The target is an HPt domain-containing protein from Campylobacterota.

Target sequence: MNKIISETEIIAYDYLKAFGFEDEQIAPLIVQAKKDLIKTLAQLETALNAEEVSLEDVNDGLHALKGLLFHLGNHELAEKLNEIRSHLDTEQAIKEVSQVLFG

Starting binder sequence: MREGETREELEERLANAKRQLPILKRIFPFFVRARLPSADFNPEDLKEIIRIFTEVIKKNKEEIAELKRALGEGQ

Predicted complex (target, then binder):
């Protein structure tokens, strides 16, 4: 399992708990959040491993992933991804995405 | 007023609840929106998300109103 998923699950639980959600309310939200994270990371991995990498596909995937992380309370990683998106037109930025997410 | 709470404690709770409400209102549509484009869309999951967030937001709004009343604000 990708470490980002397990780390974000822990962060999201505490984040939602702070808003007054009860454990029984949080559990189904976390199940759905993990499904979303798995799907988005798989789409990004596919885009990054394509014969010709589409910057648009990678950027769209990063936008979706950043949104998921941010709203789940993983603000540190979301901000890091947003910084990478700001210069995604560089070969270094593409390598950085692969290292941060799958490395 | 909750038993044993000082005015300062009530003011902190009110400030916290007011800060949280707009964040909850931002998170709610994100959870709903994440379902809609999914090939694995499940209407029952969507209904459960809506129910959970609606309940939590309602409780937050009720807490704000209760704390304002306890502090003599917004009558």
């Amino acid at each position: 399992m990708n470490k980002i998923i397990s780390e974000t699950e822990i962060i999201a639980y505490d984040y939602l708990k702070a808003f007054g959600f009860e454990d029984e309310q949080i559990a189904p939200l976390i199940v759905q959040a993990k499904k979303d994270l798995i799907k988005t990371l798989a789409q990004l991995e596919t885009a990054l491993n394509a014969e010709e990498v589409s910057l648009e596909d990678v950027n769209d995937g990063l936008h979706a992933l950043k949104g998921l992380l941010f709203h789940l309370g993983n603000h540190e990683l979301a901000e890091k991804l947003n910084e990478i998106r700001s210069h995604l037109d560089t070969e270094q930025a593409i390598k950085e995405v692969s290292q941060v997410l799958f490395g | 007023m909750r038993e044993g709470e000082t005015r300062e404690e009530l003011e902190e709770r009110l400030a916290n609840a007011k800060r949280q409400l707009p964040i909850l209102k931002r998170i709610f549509p994100f959870f709903v929106r994440a379902r809609l484009p999914s090939a694995d869309f499940n209407p029952e999951d969507l209904k459960e998300i809506i129910r959970i967030f609606t309940e939590v937001i309602k409780k937050n709004k009720e807490e704000i109103a209760e704390l304002k009343r306890a502090l003599g604000e917004g009558q």

All structures and binding outcomes here are predictions from modeled interfaces, and none is measured.

## Trial 1: N16R/Q20N

Both mutations lie in the binder's first helix. N16 makes no lasting target contact, while Q20 rests on target F19 and hydrogen-bonds to the backbone of target A18. Predicted binding is examined for this variant, and the result is a gain over the starting design, making it the incumbent. R16 also stays clear of the target, and the shorter N20 keeps F19 but drops the hydrogen bond. These contacts do not explain the gain, and neither mutation can be credited alone.

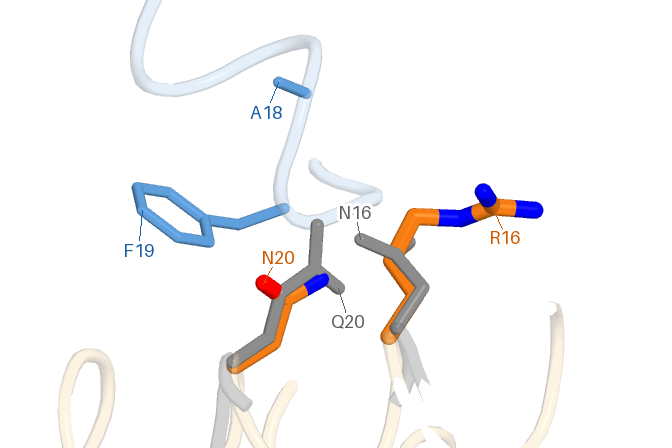
Q20N and N16R with target A18 and F19, showing old side chains in gray, new ones in orange and target residues in blue. Each close-up shows one of several predicted models, with close polar atoms joined by dashes; some don't hold up in repeat predictions, and the text doesn't count them.

## Trial 2: D45E

D45, in the binder's second helix, lies against target Q32 and hydrogen-bonds to it. Judged against the incumbent, D45E confers little change in predicted binding and is not kept. The longer glutamate retains the hydrogen bond and trades the packing for a salt bridge with target K35. An exposed charge pair may add little because water competes for both partners.

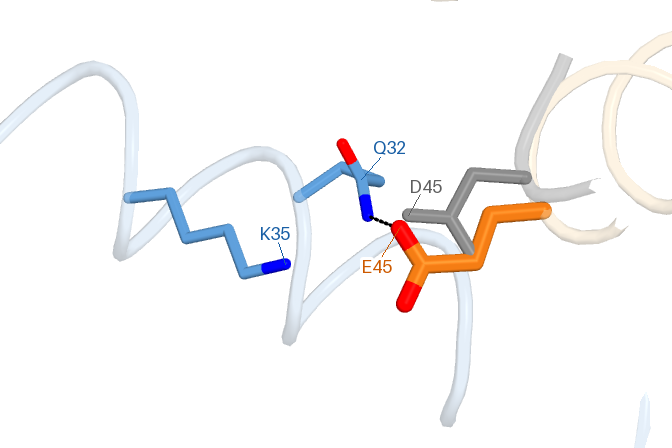
D45E with target Q32 and K35.

## Trial 3: I52V/F53K

Binder I52 and F53, in helix 2, both contact target F21 and L29, and I52 also reaches target Q25. The I52V/F53K variant is predicted to bind far worse and is dropped. No reliable bound arrangement emerges. Valine removes a carbon and lysine brings charge to a nonpolar patch, so either could be responsible.

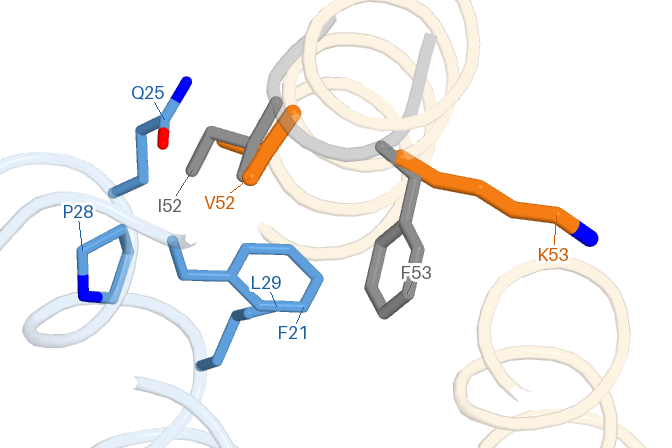
I52V and F53K with target F21, Q25, P28 and L29.

## Trial 4: L24D

Binder L24, in helix 1, sits against the rings of target F19 and F21. L24D makes predicted binding much weaker, so leucine stays. The model cannot place this variant with confidence. Aspartate probably covers the rings poorly, and shedding its bound water beside them is costly.

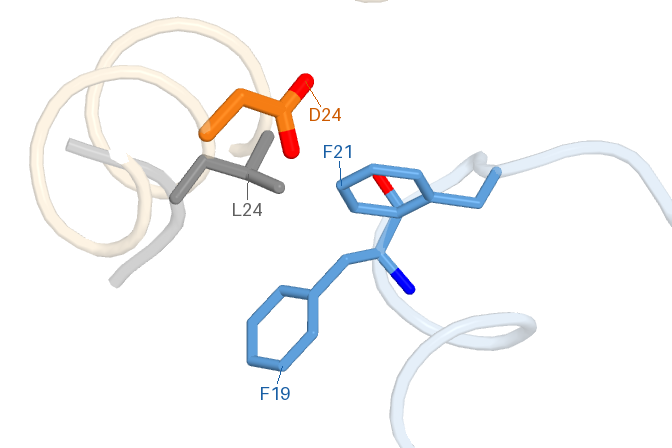
L24D with target F19 and F21.

## Trial 5: R35V

Binder R35, in helix 1, lies along target Q32, hydrogen-bonds to its side chain and backbone, and forms a salt bridge with target D36. Predicted binding under R35V is roughly preserved, and the incumbent stands. Valine keeps only the packing against Q32. Elsewhere, binder I27 meets target H71 and binder D40 pairs with target K35, which may offset the lost polar bonds.

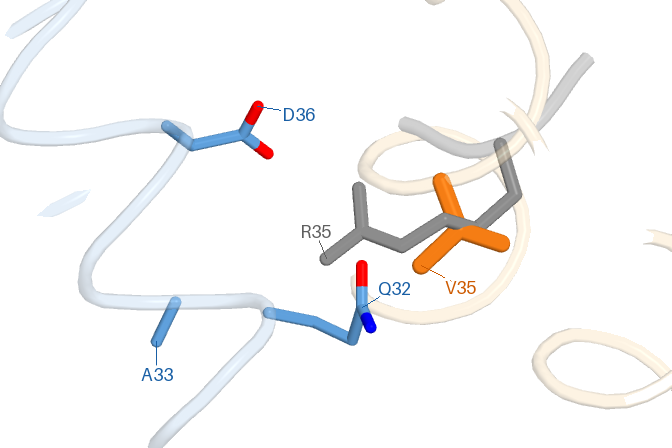
R35V with target Q32, A33 and D36.

## Trial 6: F30A/G74P

Here F30A/G74P is examined. Binder F30, in helix 1, touches target G67, L68 and H71, while binder G74 sits in the tail without a stable contact. Predicted binding is enhanced by the pair, which becomes the incumbent. A30 touches only H71, binder I27 now reaches H71 too, and P74 remains off the interface. Removing the ring may let the helix settle more comfortably, although the proline's contribution cannot be separated.

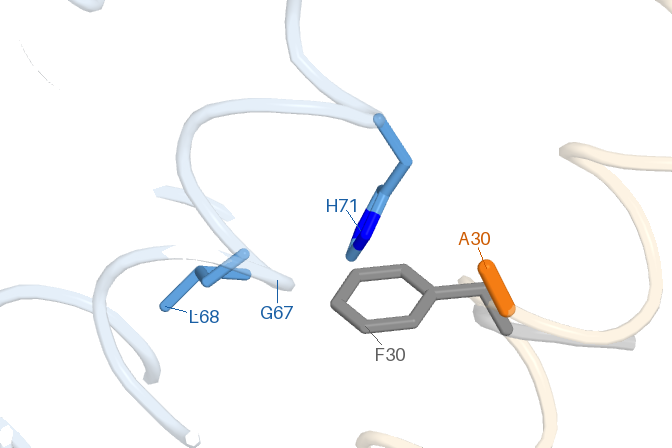
F30A with target G67, L68 and H71.

## Trial 7: L24E/V56G

Binder L24 covers target F19 and F21, and binder V56 meets F21 from helix 2. Modeled binding is assessed for L24E/V56G, and the result is a large loss relative to the incumbent, which remains. No dependable complex is found. Glutamate puts an acid beside the rings, as aspartate did, while glycine removes a side chain and tends to destabilize helices.

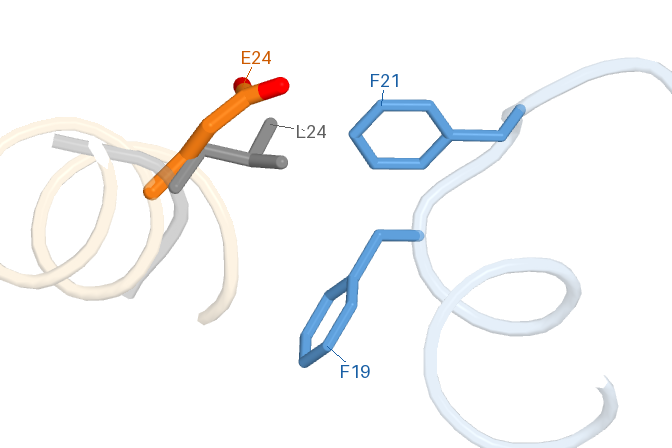
L24E, laid onto the earlier design's pose, with target F19 and F21.

## Trial 8: A30H/V56S

Binder A30 touches target H71, and binder V56 touches target F21. Judged against the incumbent, A30H/V56S confers greatly diminished predicted binding and is discarded. The variant's placement is uncertain. Serine may be too small and polar for F21, or histidine may crowd H71.

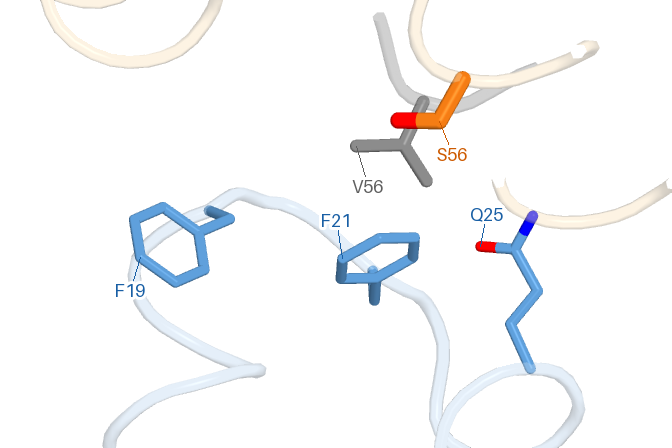
V56S with target F19, F21 and Q25.

## Trial 9: A30Y/V56F

Aromatic rings now replace binder A30, beside target H71, and binder V56, beside target F21. The A30Y/V56F variant is predicted to bind much worse and is not retained. Y30 still meets H71 and F56 spreads across target F19, G20 and F21, but binder E48 loses target P28. The extra bulk may disturb how the helices sit. Touching more residues need not mean fitting better.

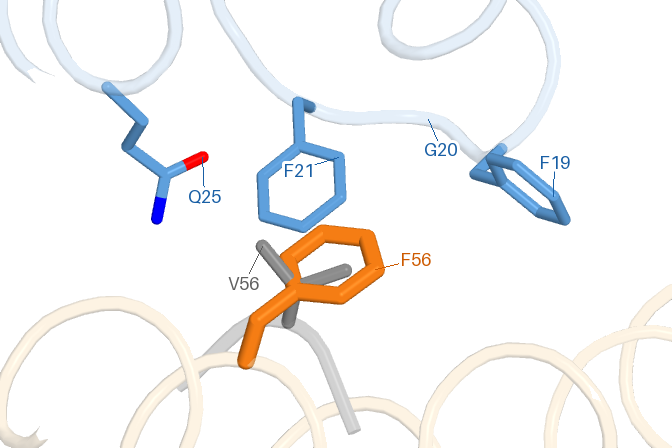
V56F with target F19, G20, F21 and Q25.

## Trial 10: N20Y/L24M

Binder N20 and L24, a helical turn apart, both rest on target F19, and L24 also contacts target F21. N20Y/L24M makes computed binding far weaker, and the incumbent stays. Y20 reaches target A18 as well as F19, while M24 keeps both rings. Binder I27 shifts from target H71 to Y15, and binder R35 gains packing against target Q32. These modest changes do not account for so large a loss.

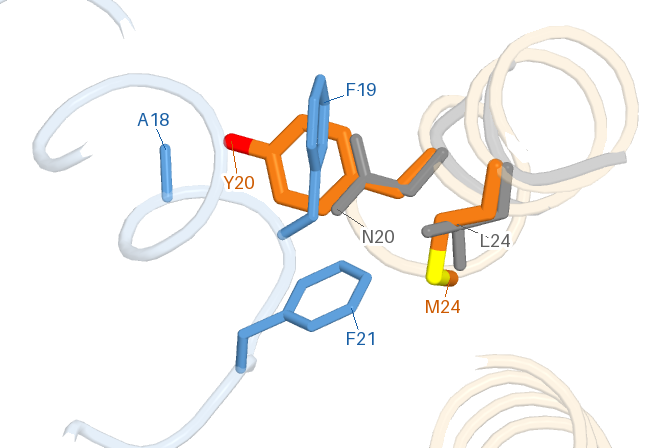
N20Y and L24M with target A18, F19 and F21.

## Trial 11: I52L/F53L

In the incumbent, binder I52 touches target F21, Q25, P28 and L29, and binder F53 shares F21 and L29. Predicted binding under I52L/F53L is severely impaired, and the pair is rejected. The model finds no convincing way to dock it. Since both replacements are hydrophobic, shape probably matters here: leucine branches differently from isoleucine and lacks phenylalanine's flat face.

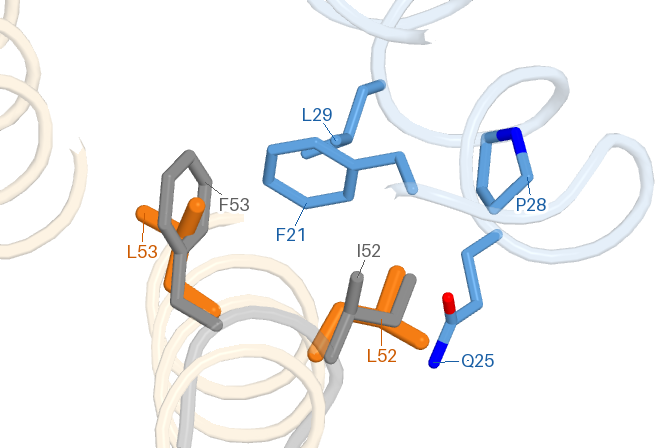
I52L and F53L with target F21, Q25, P28 and L29.

## Trial 12: A30Q/I52W

Here A30Q/I52W is examined, enlarging binder A30 beside target H71 and binder I52 amid target F21, Q25, P28 and L29. Predicted binding is sharply diminished by it, leaving the incumbent unchanged. The bound geometry is unresolved. Tryptophan may overfill the space that isoleucine occupies, though glutamine could share the blame.

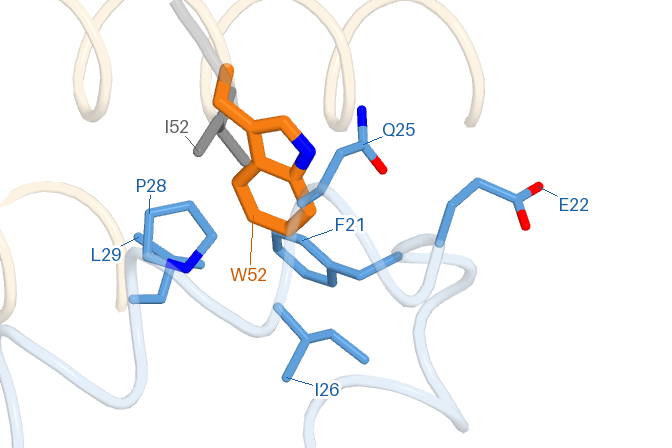
I52W, laid onto the earlier design's pose, with target F21, E22, Q25, I26, P28 and L29.

## Trial 13: R35N

Binder R35 now hydrogen-bonds to target Q32 and pairs with target D36. Computed binding is evaluated for R35N, and the result is a large loss relative to the incumbent, so arginine stays. No trustworthy pose is obtained. Losing the salt bridge seems an insufficient explanation, since valine was tolerated, albeit in an earlier design. Asparagine may lack both arginine's reach and valine's nonpolar surface, and it is a poor helix former.

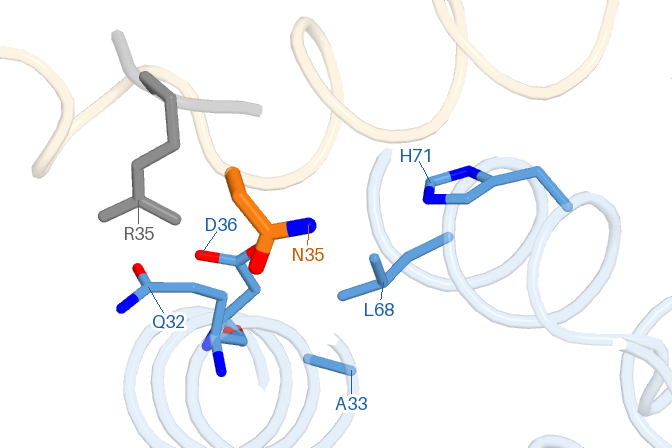
R35N, laid onto the earlier design's pose, with target Q32, A33, D36, L68 and H71.

## Trial 14: I27L

Binder I27, in helix 1, contacts target F19 and H71. Judged against the incumbent, I27L confers improved predicted binding and is carried forward. Leucine keeps both partners, and S38 in a binder loop gains a hydrogen bond to target K39. Leucine branches farther from the backbone and favors helices more than isoleucine does, which may improve the fit.

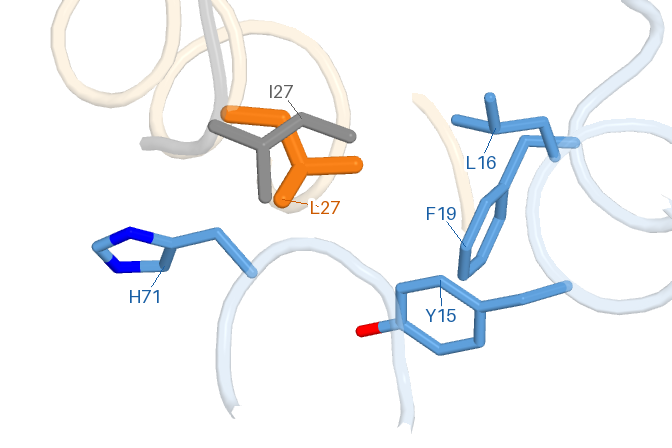
I27L with target Y15, L16, F19 and H71.

## Trial 15: E44G/E48Q

In binder helix 2, E44 has no persistent target contact, while E48 rests on target P28 and hydrogen-bonds to target Q32. The E44G/E48Q variant is predicted to bind about as well, and the incumbent is retained. G44 makes no lasting contact either, and Q48 keeps P28 without the hydrogen bond. Binder N20 gains one to the backbone of target A18. Neither acidic charge appears essential.

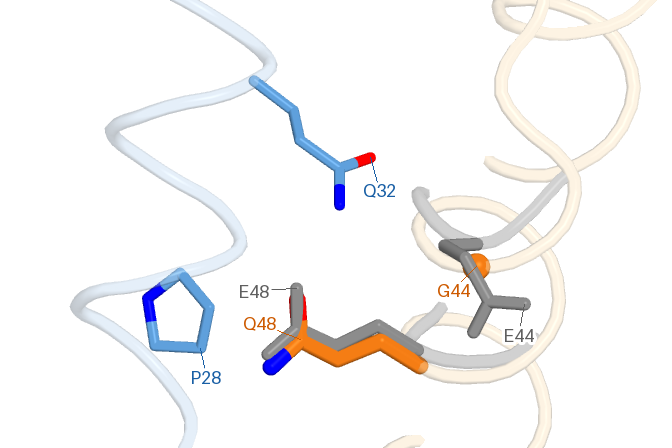
E48Q and E44G with target P28 and Q32.

## Trial 16: L27M/E55Y

Binder L27 contacts target F19 and H71, and binder E55, in helix 2, hydrogen-bonds to target Q25. L27M/E55Y makes predicted binding weaker and is not adopted. The binder shifts: M27 meets target L29 and H71, while Y55 only grazes target E24 and P28. Binder N20 and L24 leave F19, and binder F31 leaves L29. Binder N20 and I23 pick up target F21 and binder R2 pairs with target E22, but these contacts apparently fail to compensate.

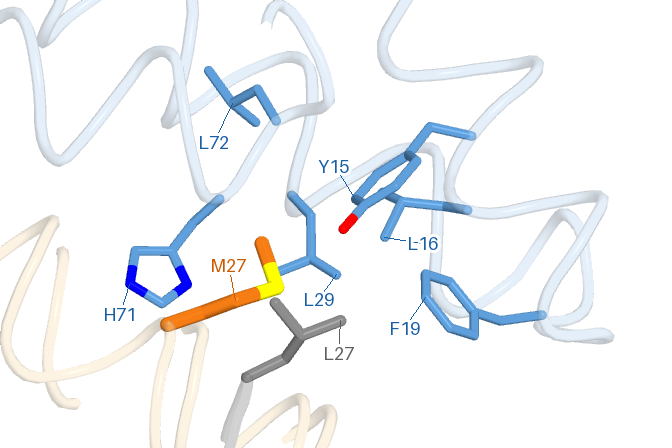
L27M with target Y15, L16, F19, L29, H71 and L72.

## What the target wants

The best design carries N16R/Q20N/F30A/G74P/I27L. Its interface is modeled with confidence, and it is predicted to bind far better than the start.

Final binder sequence: MREGETREELEERLARAKRNLPILKRLFPAFVRARLPSADFNPEDLKEIIRIFTEVIKKNKEEIAELKRALGEPQ

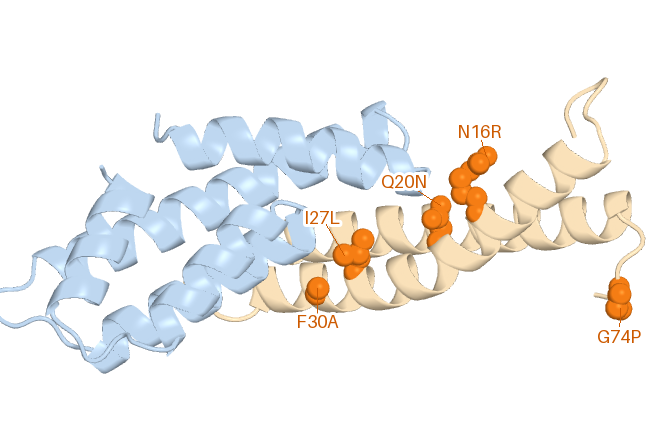
The final complex, with the target pale blue, the binder pale orange and side chains that differ from the start as orange spheres.

The predictions favor closely fitted hydrophobic side chains over target F19, F21 and L29. Binder helix 1 supplies I23, L24 and L27 against F19, with leucine preferred to isoleucine at 27, and F31 against target L29 and L72. Helix 2 supplies I52, F53 and V56 against F21. The favored design also has asparagine at binder position 20 and alanine at 30, beside target H71, though neither was tested alone.

The polar rim appears more forgiving. Binder position 45 accepts either acid, 48 tolerates glutamine, and 35 accommodates arginine or valine near target Q32.

The predictions argue most directly against aspartate at binder position 24 and asparagine at 35. On the evidence of paired mutations, they also discourage enlarging 20 or 30 and changing the size, shape or polarity of 52, 53 and 56.